# Nanobody mutations at the surface of a DUF2188 domain

Target, a DUF2188 domain-containing protein: MGKNQHVTPHPSGGWQVKGEGNQKATKVTDTKQEAIDIARQIAKNQGSELIIHGKDGKIQSKDSHGNDPFPPKG

Starting binder, a 123-residue nanobody (VHH): QVQLVESGGGLVQAGGSLRLSCAASGSIDYILAAGWYRQAPGKERELVAAISFSERTNYADSVKGRFTISRDNAKNTVYLQMNSLKPEDTAVYYCNFVIYNDDVPPYEPGNYWGKGTPVTVSS

The two are predicted to dock like this:
Amino acid sequence: MGKNQHVTPHPSGGWQVKGEGNQKATKVTDTKQEAIDIARQIAKNQGSELIIHGKDGKIQSKDSHGNDPFPPKG
Amino acid sequence: QVQLVESGGGLVQAGGSLRLSCAASGSIDYILAAGWYRQAPGKERELVAAISFSERTNYADSVKGRFTISRDNAKNTVYLQMNSLKPEDTAVYYCNFVIYNDDVPPYEPGNYWGKGTPVTVSS
């Protein structure tokens, strides 16, 4: 099992993709969506989770074994 | 703000296909989730298909195997490919986006709806 992938704000601006517990970002991007796309592919390839943070550091979205947030049912 | 534009609806014969599109414009950091709903006259609006930020999908039982939802994140667009259409699929179809914009406190998702696109399936 690979490390869970986090999308967080980068200290110098933009967004970063970072494996849980790693000190160094795997990738830094200008847009949040780009970071999410990269992190999603890494997590999918490793069978790990994707965790998206806001600028305040709080978790906004987490891929928890297929229990992703969806729009309301009907 | 965010605006949604739906397209691709219309009149089609039973057994035919249509592809609905819904493009979002405006201030968008990412699309948390998107979906297609439909409402036939005299009925409640029902979820047809949904796709998450991790691209997991969910379908109503009545459309499984016939409809496919997909998203193009670079274009902030969501698609519904509708195959093997039946008269029972006749409805107004609405797209829904749940969108984050981290520049606007309190940093909660916004819930946005399209105006609806009519789909009529004739027998």

The site combined target helix residues (K32, Q33, I36, D37, R40), strand residues (W15, L50, I52, H53, Q60 to D63) and loops bearing K55, F70 and P71. All structures and effects on binding came from calculation rather than experiment. Numbering is sequential along each chain, not by an antibody scheme. Each step mutated the template, the best binder up to that point.

## The target's F70 loop and central strands

Step 1 introduced N58→W/N111→D. In CDR2, N58 had rested on target F70, while N111 in CDR3 had no steady contact. Predicted affinity was essentially unchanged, and the template was kept. W58 also lay on F70 and D111 grazed target G74, but binder L32 and A33 lost their packing, possibly offsetting any gain.

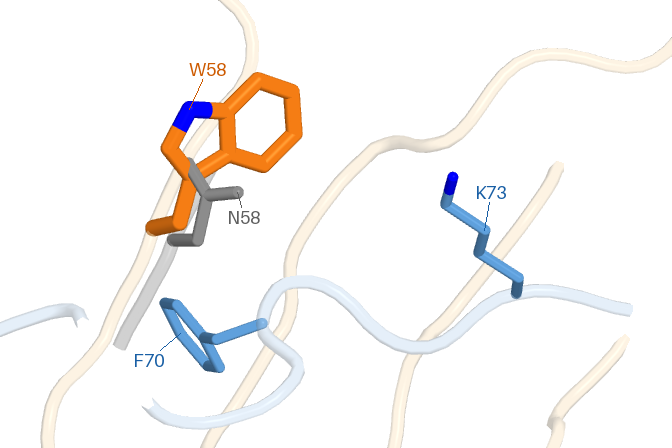
N58→W beside target F70 and K73, with old side chains gray, new ones orange and target residues blue. Each close-up shows one of several predicted models, with close polar atoms joined by dashes; some don't hold up in repeat predictions, and the text doesn't count them.

Step 2 tested Y30→H/I31→S in CDR1. Y30 had packed against target K32, I36 and I52 and hydrogen-bonded to Q60 and S61; I31 only brushed target Q33. The pair was disfavored by the calculation. No reliable pose emerged, perhaps because histidine is too short to span both the hydrophobic patch and the polar partners.

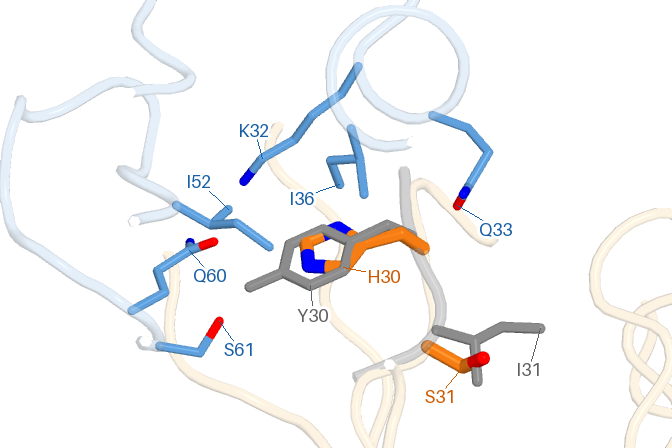
Y30→H/I31→S with target K32, I36, I52, Q60 and S61.

Step 3 combined I31→L/Y100→E. I31 was marginal, whereas Y100 in CDR3 had lain against target Q60 and hydrogen-bonded to its backbone. Predicted affinity decreased. The binding mode became uncertain, plausibly because glutamate lacks the ring and cannot donate a hydrogen bond.

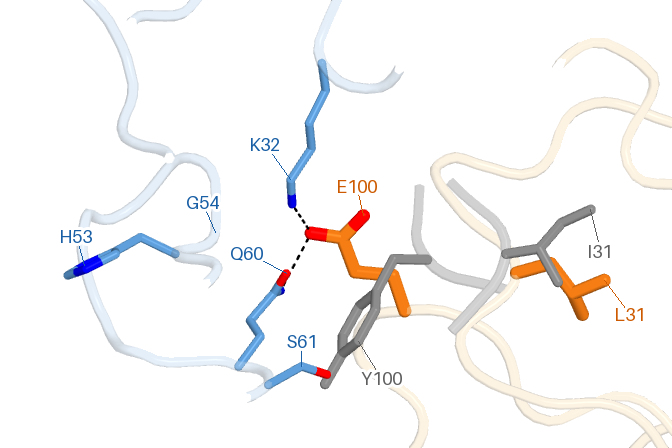
I31→L/Y100→E near target H53, G54 and Q60.

Step 4 made A34→I/F53→G. A34 had skimmed target P71, and F53 in CDR2 had covered target L50, I52, S61 to D63, D68 and P69. The exchange was predicted to be tolerated, without displacing the template. I34 remained marginal, while the G53 backbone hydrogen-bonded to target R40 and D68. Binder S54 and R56 also gained backbone-mediated bonds, which may have compensated for the missing ring and for the lost hydrogen bonds of Y30.

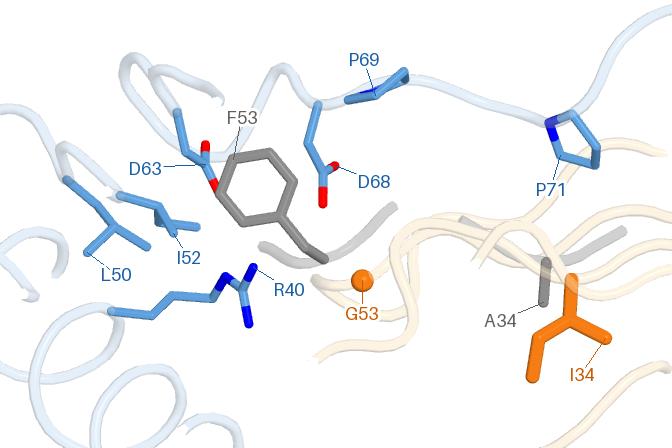
A34→I/F53→G with target R40, L50, I52, D68 and P71.

Step 5 paired D29→S/N58→W, at residues that had leaned on target K32 and F70, respectively. This variant was superior by the score and became the template. S29 stayed against K32, and W58 reached target P71 as well as F70, although binder A33 and Y37 lost some packing. A broad indole suits such a ring-rich surface, but W58 had brought no net gain in step 1, so neither mutation could be credited alone.

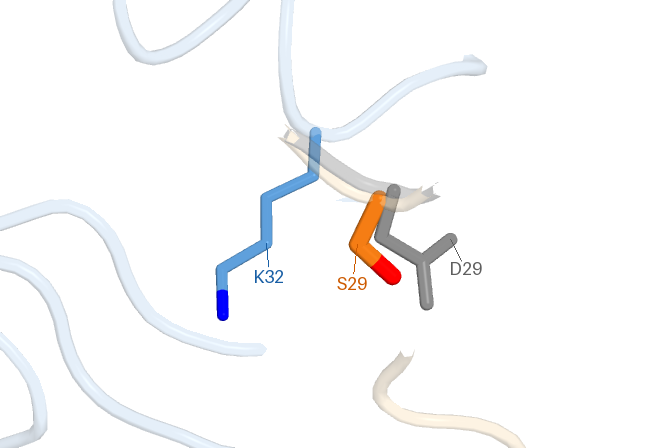
D29→S beside target K32.

## CDR3 and the target's K32, K55 and Q60

Step 6 introduced S29→Y/I31→F/Y100→I/D103→S. The original residues had met target K32, Q33 (faintly), Q60 and K55, respectively, the last through a salt bridge. Predicted affinity decreased sharply. The complex could not be modelled with confidence; removing polar CDR3 contacts while enlarging CDR1 offered several possible causes.

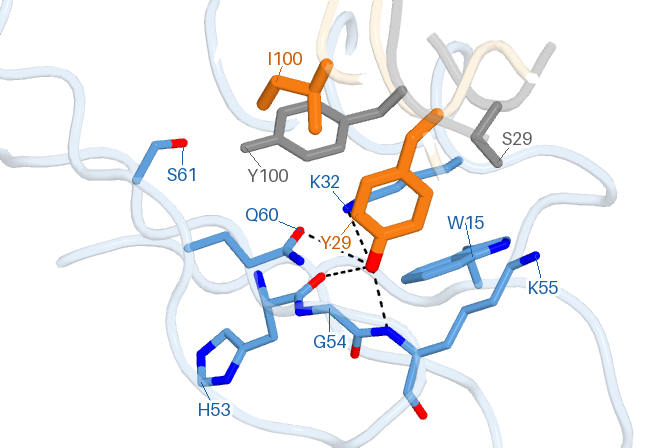
S29→Y and Y100→I near target K32, K55 and Q60.

Step 7 tested I51→E/N96→G/D102→P/Y107→R. I51, N96 and Y107 had only grazed target F70, G74 and D56. D102 had nestled among target W15, K32 and K55, with a salt bridge to K32 and a hydrogen bond to Q60. The set was predicted to be highly damaging. No dependable pose remained. Loss of the carboxylate was a likely cause, though a charge at the normally inward-facing position 51 could also have disturbed the fold.

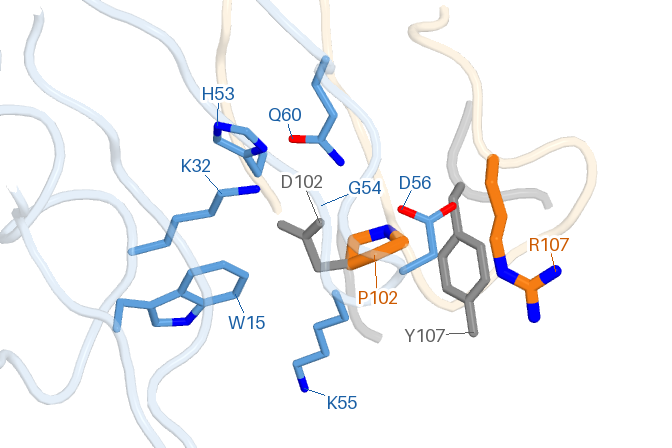
D102→P and Y107→R, overlaid on the template's pose, with target W15, K32, K55, D56 and Q60.

Step 8 made N96→K/D102→L, changing the faint contact with target G74 and the salt bridge to target K32. The calculation strongly disfavored it, and the binder had no well-defined placement. Leucine resembles aspartate in shape but is uncharged, suggesting that shape alone was insufficient between the target lysines, although binder K96 may have contributed.

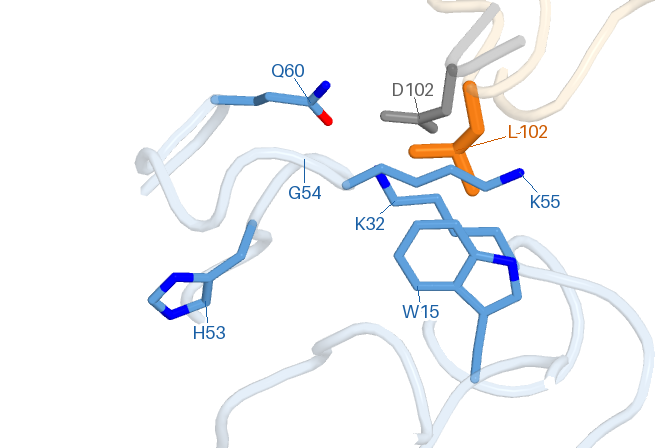
D102→L, overlaid on the template's pose, among target W15, K32, K55 and Q60.

## CDR1 and CDR2 along the target's Q60–D63 strand

Step 9 combined F53→M/R56→L/T57→N/N96→S. F53 had covered the target strands around L50 and I52, while R56 had paired with target D63 and touched G66. T57 and N96 were peripheral. The variant was inferior by the score. Its pose was unresolved; flexible methionine may have replaced the flat ring poorly, but the mutations could not be separated.

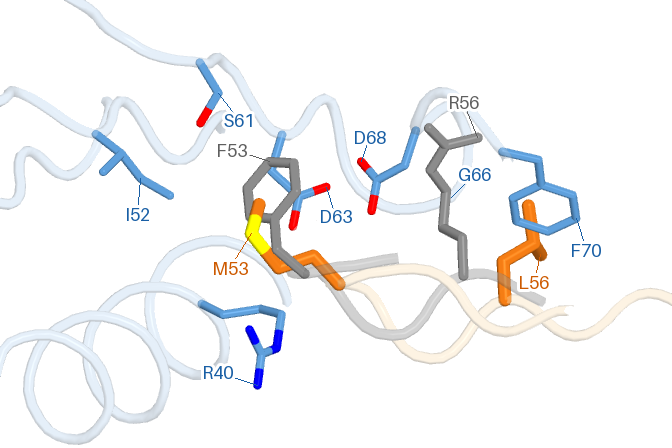
F53→M and R56→L with target I52, S61, D63 and G66.

In step 10, Y30→R/L32→G replaced the tyrosine spanning target I36, I52, Q60 and S61, and a leucine just reaching S61. These changes were expected to reduce affinity greatly. No credible arrangement was found. Arginine would bring positive charge to a hydrophobic patch beside target K32, and glycine might loosen CDR1.

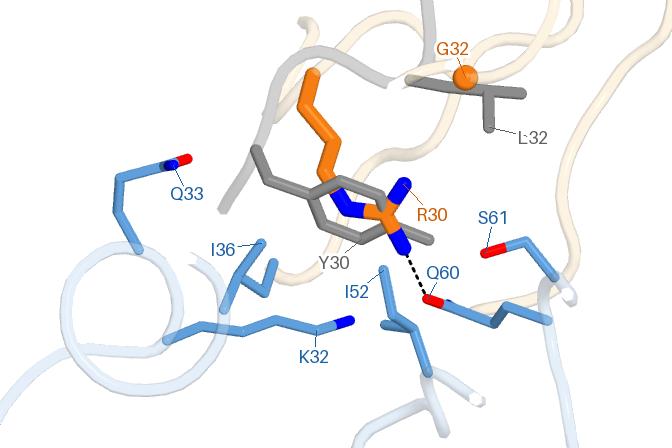
Y30→R/L32→G near target K32, I36, I52 and S61.

Step 11 introduced Y30→H/R56→D, altering the same tyrosine and the salt bridge to target D63. Predicted affinity fell steeply, and the pose was again uncertain. Besides the shorter ring at position 30, an aspartate facing target D63 could have added repulsion.

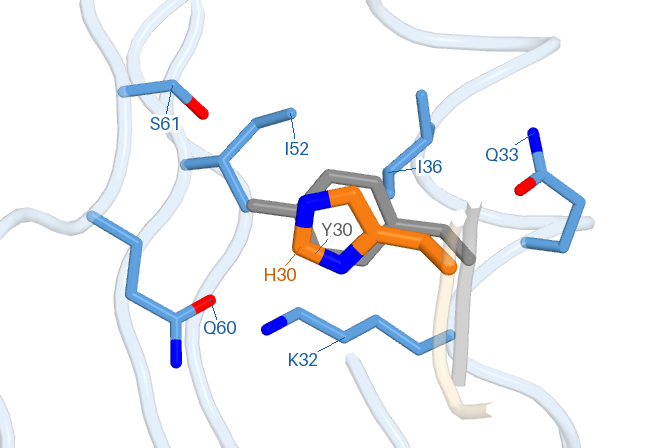
Y30→H with target K32, I36, I52, Q60 and S61.

Step 12 tested S29→R/Y30→H/D102→S/D103→F. The original residues had all engaged target K32 or K55, with Y30 and D102 also bonding to Q60. The result was far inferior by the score. It lacked a trustworthy pose, probably reflecting the removal of acids, and the addition of a base, next to the target lysines.

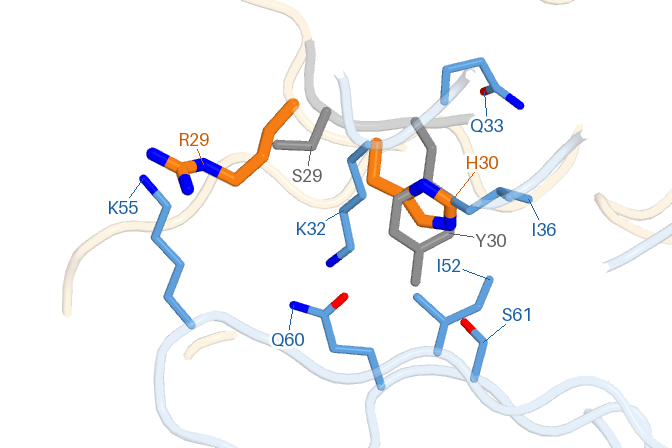
S29→R and Y30→H, overlaid on the template's pose, near target K32, I36 and Q60.

Step 13 made R56→Y/Y100→Q, at residues that had bonded to target D63 and the target Q60 backbone, respectively. The pair was expected to reduce affinity. Its contacts could not be assigned reliably. As in steps 3 and 6, the Y100 ring was missing, a possible shared cause.

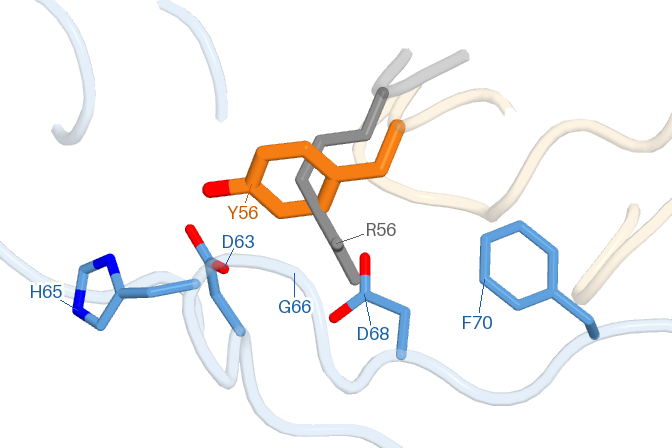
R56→Y near target D63, G66, D68 and F70.

## The flanks at the target's S61, D56 and D63

Step 14 introduced L32→D/Y107→G, where the old side chains had made only glancing contact with target S61 and D56. Predicted affinity increased greatly, and the variant became the template. Binder D32 hydrogen-bonded to S61, whereas G107 had no steady contact. Offering the serine hydroxyl a polar partner plausibly helped, though a change in CDR3 conformation might also have mattered.

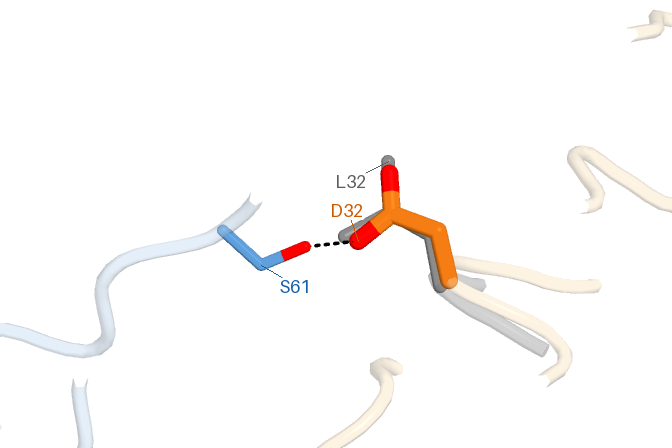
L32→D beside target S61.

Step 15 combined F53→I/S54→K/D102→G/P106→L. F53 had covered the target strands, S54 had hydrogen-bonded to target D63, D102 had paired with target K32, and P106 had rested on target D56. The combination was predicted to be severely damaging. No clear pose survived, consistent with simultaneous disruption of CDR2 packing and CDR3 charge pairing.

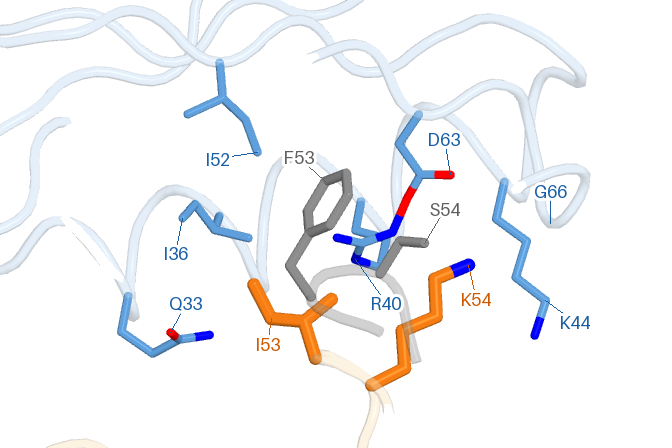
F53→I and S54→K near target R40, I52 and D63.

Step 16 tested R56→G/P106→M, replacing the residues that met target D63 and D56. The calculation was indifferent to the change, and the template stood. Neither new residue contacted the target steadily, suggesting that both the salt bridge and the proline contact were dispensable.

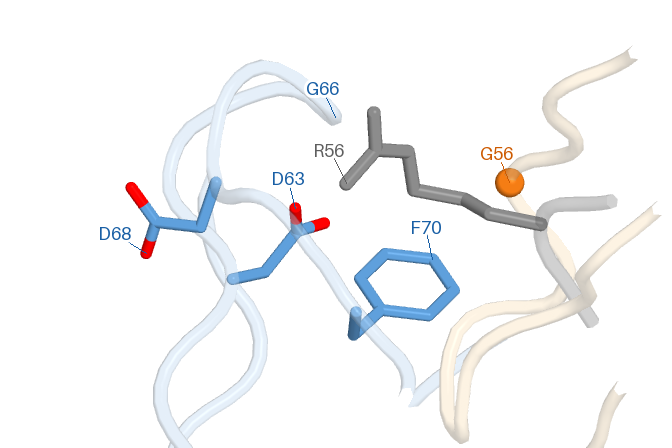
R56→G near target D63, G66, D68 and F70.

Step 17 made Y30→F/F53→L, at the aromatics that both lay on target I52, with Y30 also hydrogen-bonded to target Q60 and S61. This conservative pair was strongly disfavored by the calculation. F30 still packed on target K32, I36 and I52 but lost the hydrogen bonds. L53 touched target I36, L50 and I52 and bonded to D63 through its backbone, while binder E55 lost its packing on target R40 and R56 its salt bridge. The missing hydroxyl may have mattered, but step 4 had tolerated losing those bonds, so the reduced packing along the strand may share the responsibility.

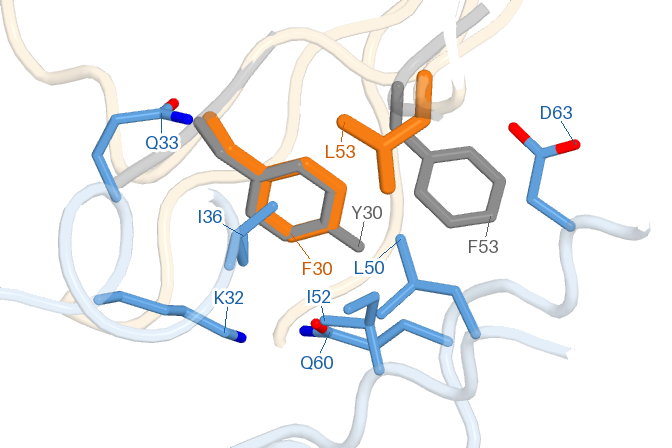
Y30→F/F53→L with target I36, L50, I52, Q60 and D63.

Step 18 introduced S52→N/R56→L/E108→G/G110→Y. S52 had touched target F70 and R56 had paired with target D63; the CDR3 positions had no steady partners. The set was predicted to be advantageous and was carried forward. Binder N52 and L56 both packed on F70, while G108 and Y110 remained uninvolved. Hydrophobic contact with F70 may have outweighed the salt bridge, though L56 was not tested alone and had also appeared in the disfavored step 9.

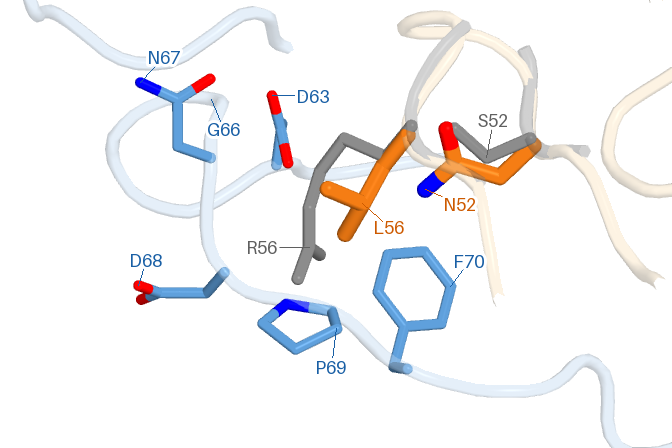
S52→N and R56→L near target D63 and F70.

Step 19 paired S29→N/D102→T. S29 had brushed target K32 and Q33, and D102 still engaged target W15, K32, K55 and Q60. Predicted affinity decreased markedly. The pose became indeterminate, as with every other replacement of D102, again pointing to the carboxylate.

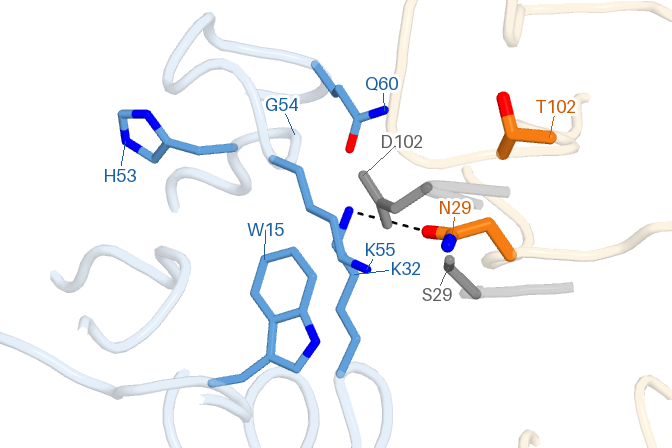
S29→N/D102→T with target W15, K32, K55 and Q60.

## The complex as a whole

The best design was the product of step 18, carrying D29→S/L32→D/S52→N/R56→L/N58→W/Y107→G/E108→G/G110→Y. Its interface was modelled with confidence, and it was far superior to the starting binder by the score.

Final binder: QVQLVESGGGLVQAGGSLRLSCAASGSISYIDAAGWYRQAPGKERELVAAINFSELTWYADSVKGRFTISRDNAKNTVYLQMNSLKPEDTAVYYCNFVIYNDDVPPGGPYNYWGKGTPVTVSS

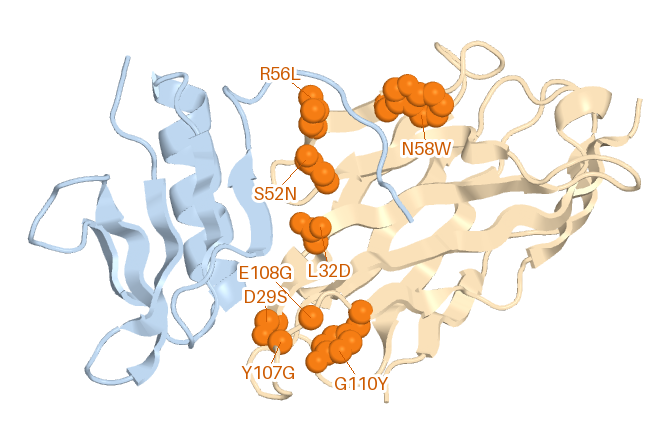
The final complex, with the target pale blue, the binder pale orange and side chains that differ from the start as orange spheres.

## What the target wants from a binder

The predictions favored tyrosine at binder position 30, with its ring on target I36 and I52 and its hydroxyl toward Q60 and S61. They also favored aspartate at 102, between target K32 and K55, and tyrosine at 100, against Q60. Every variant replacing one of these was disfavored, although always alongside other mutations. Binder D103, E55 and framework N73 retained polar contacts with target K55, R40 and D37; the last two binder positions were never varied.

At binder position 53, the calculations supported phenylalanine over target L50 and I52. Variants with methionine, isoleucine or leucine fared worse, while one with glycine broke even with new backbone bonds. Predicted gains came at the margins, in variants with aspartate at 32 beside target S61, and with leucine at 56 or tryptophan at 58 near target F70. The salt bridge from position 56 to target D63 appeared optional. The predictions argued against removing acids or adding positive charge near target K32 and K55, placing an acid opposite target D63, and trimming binder Y30 and F53 together.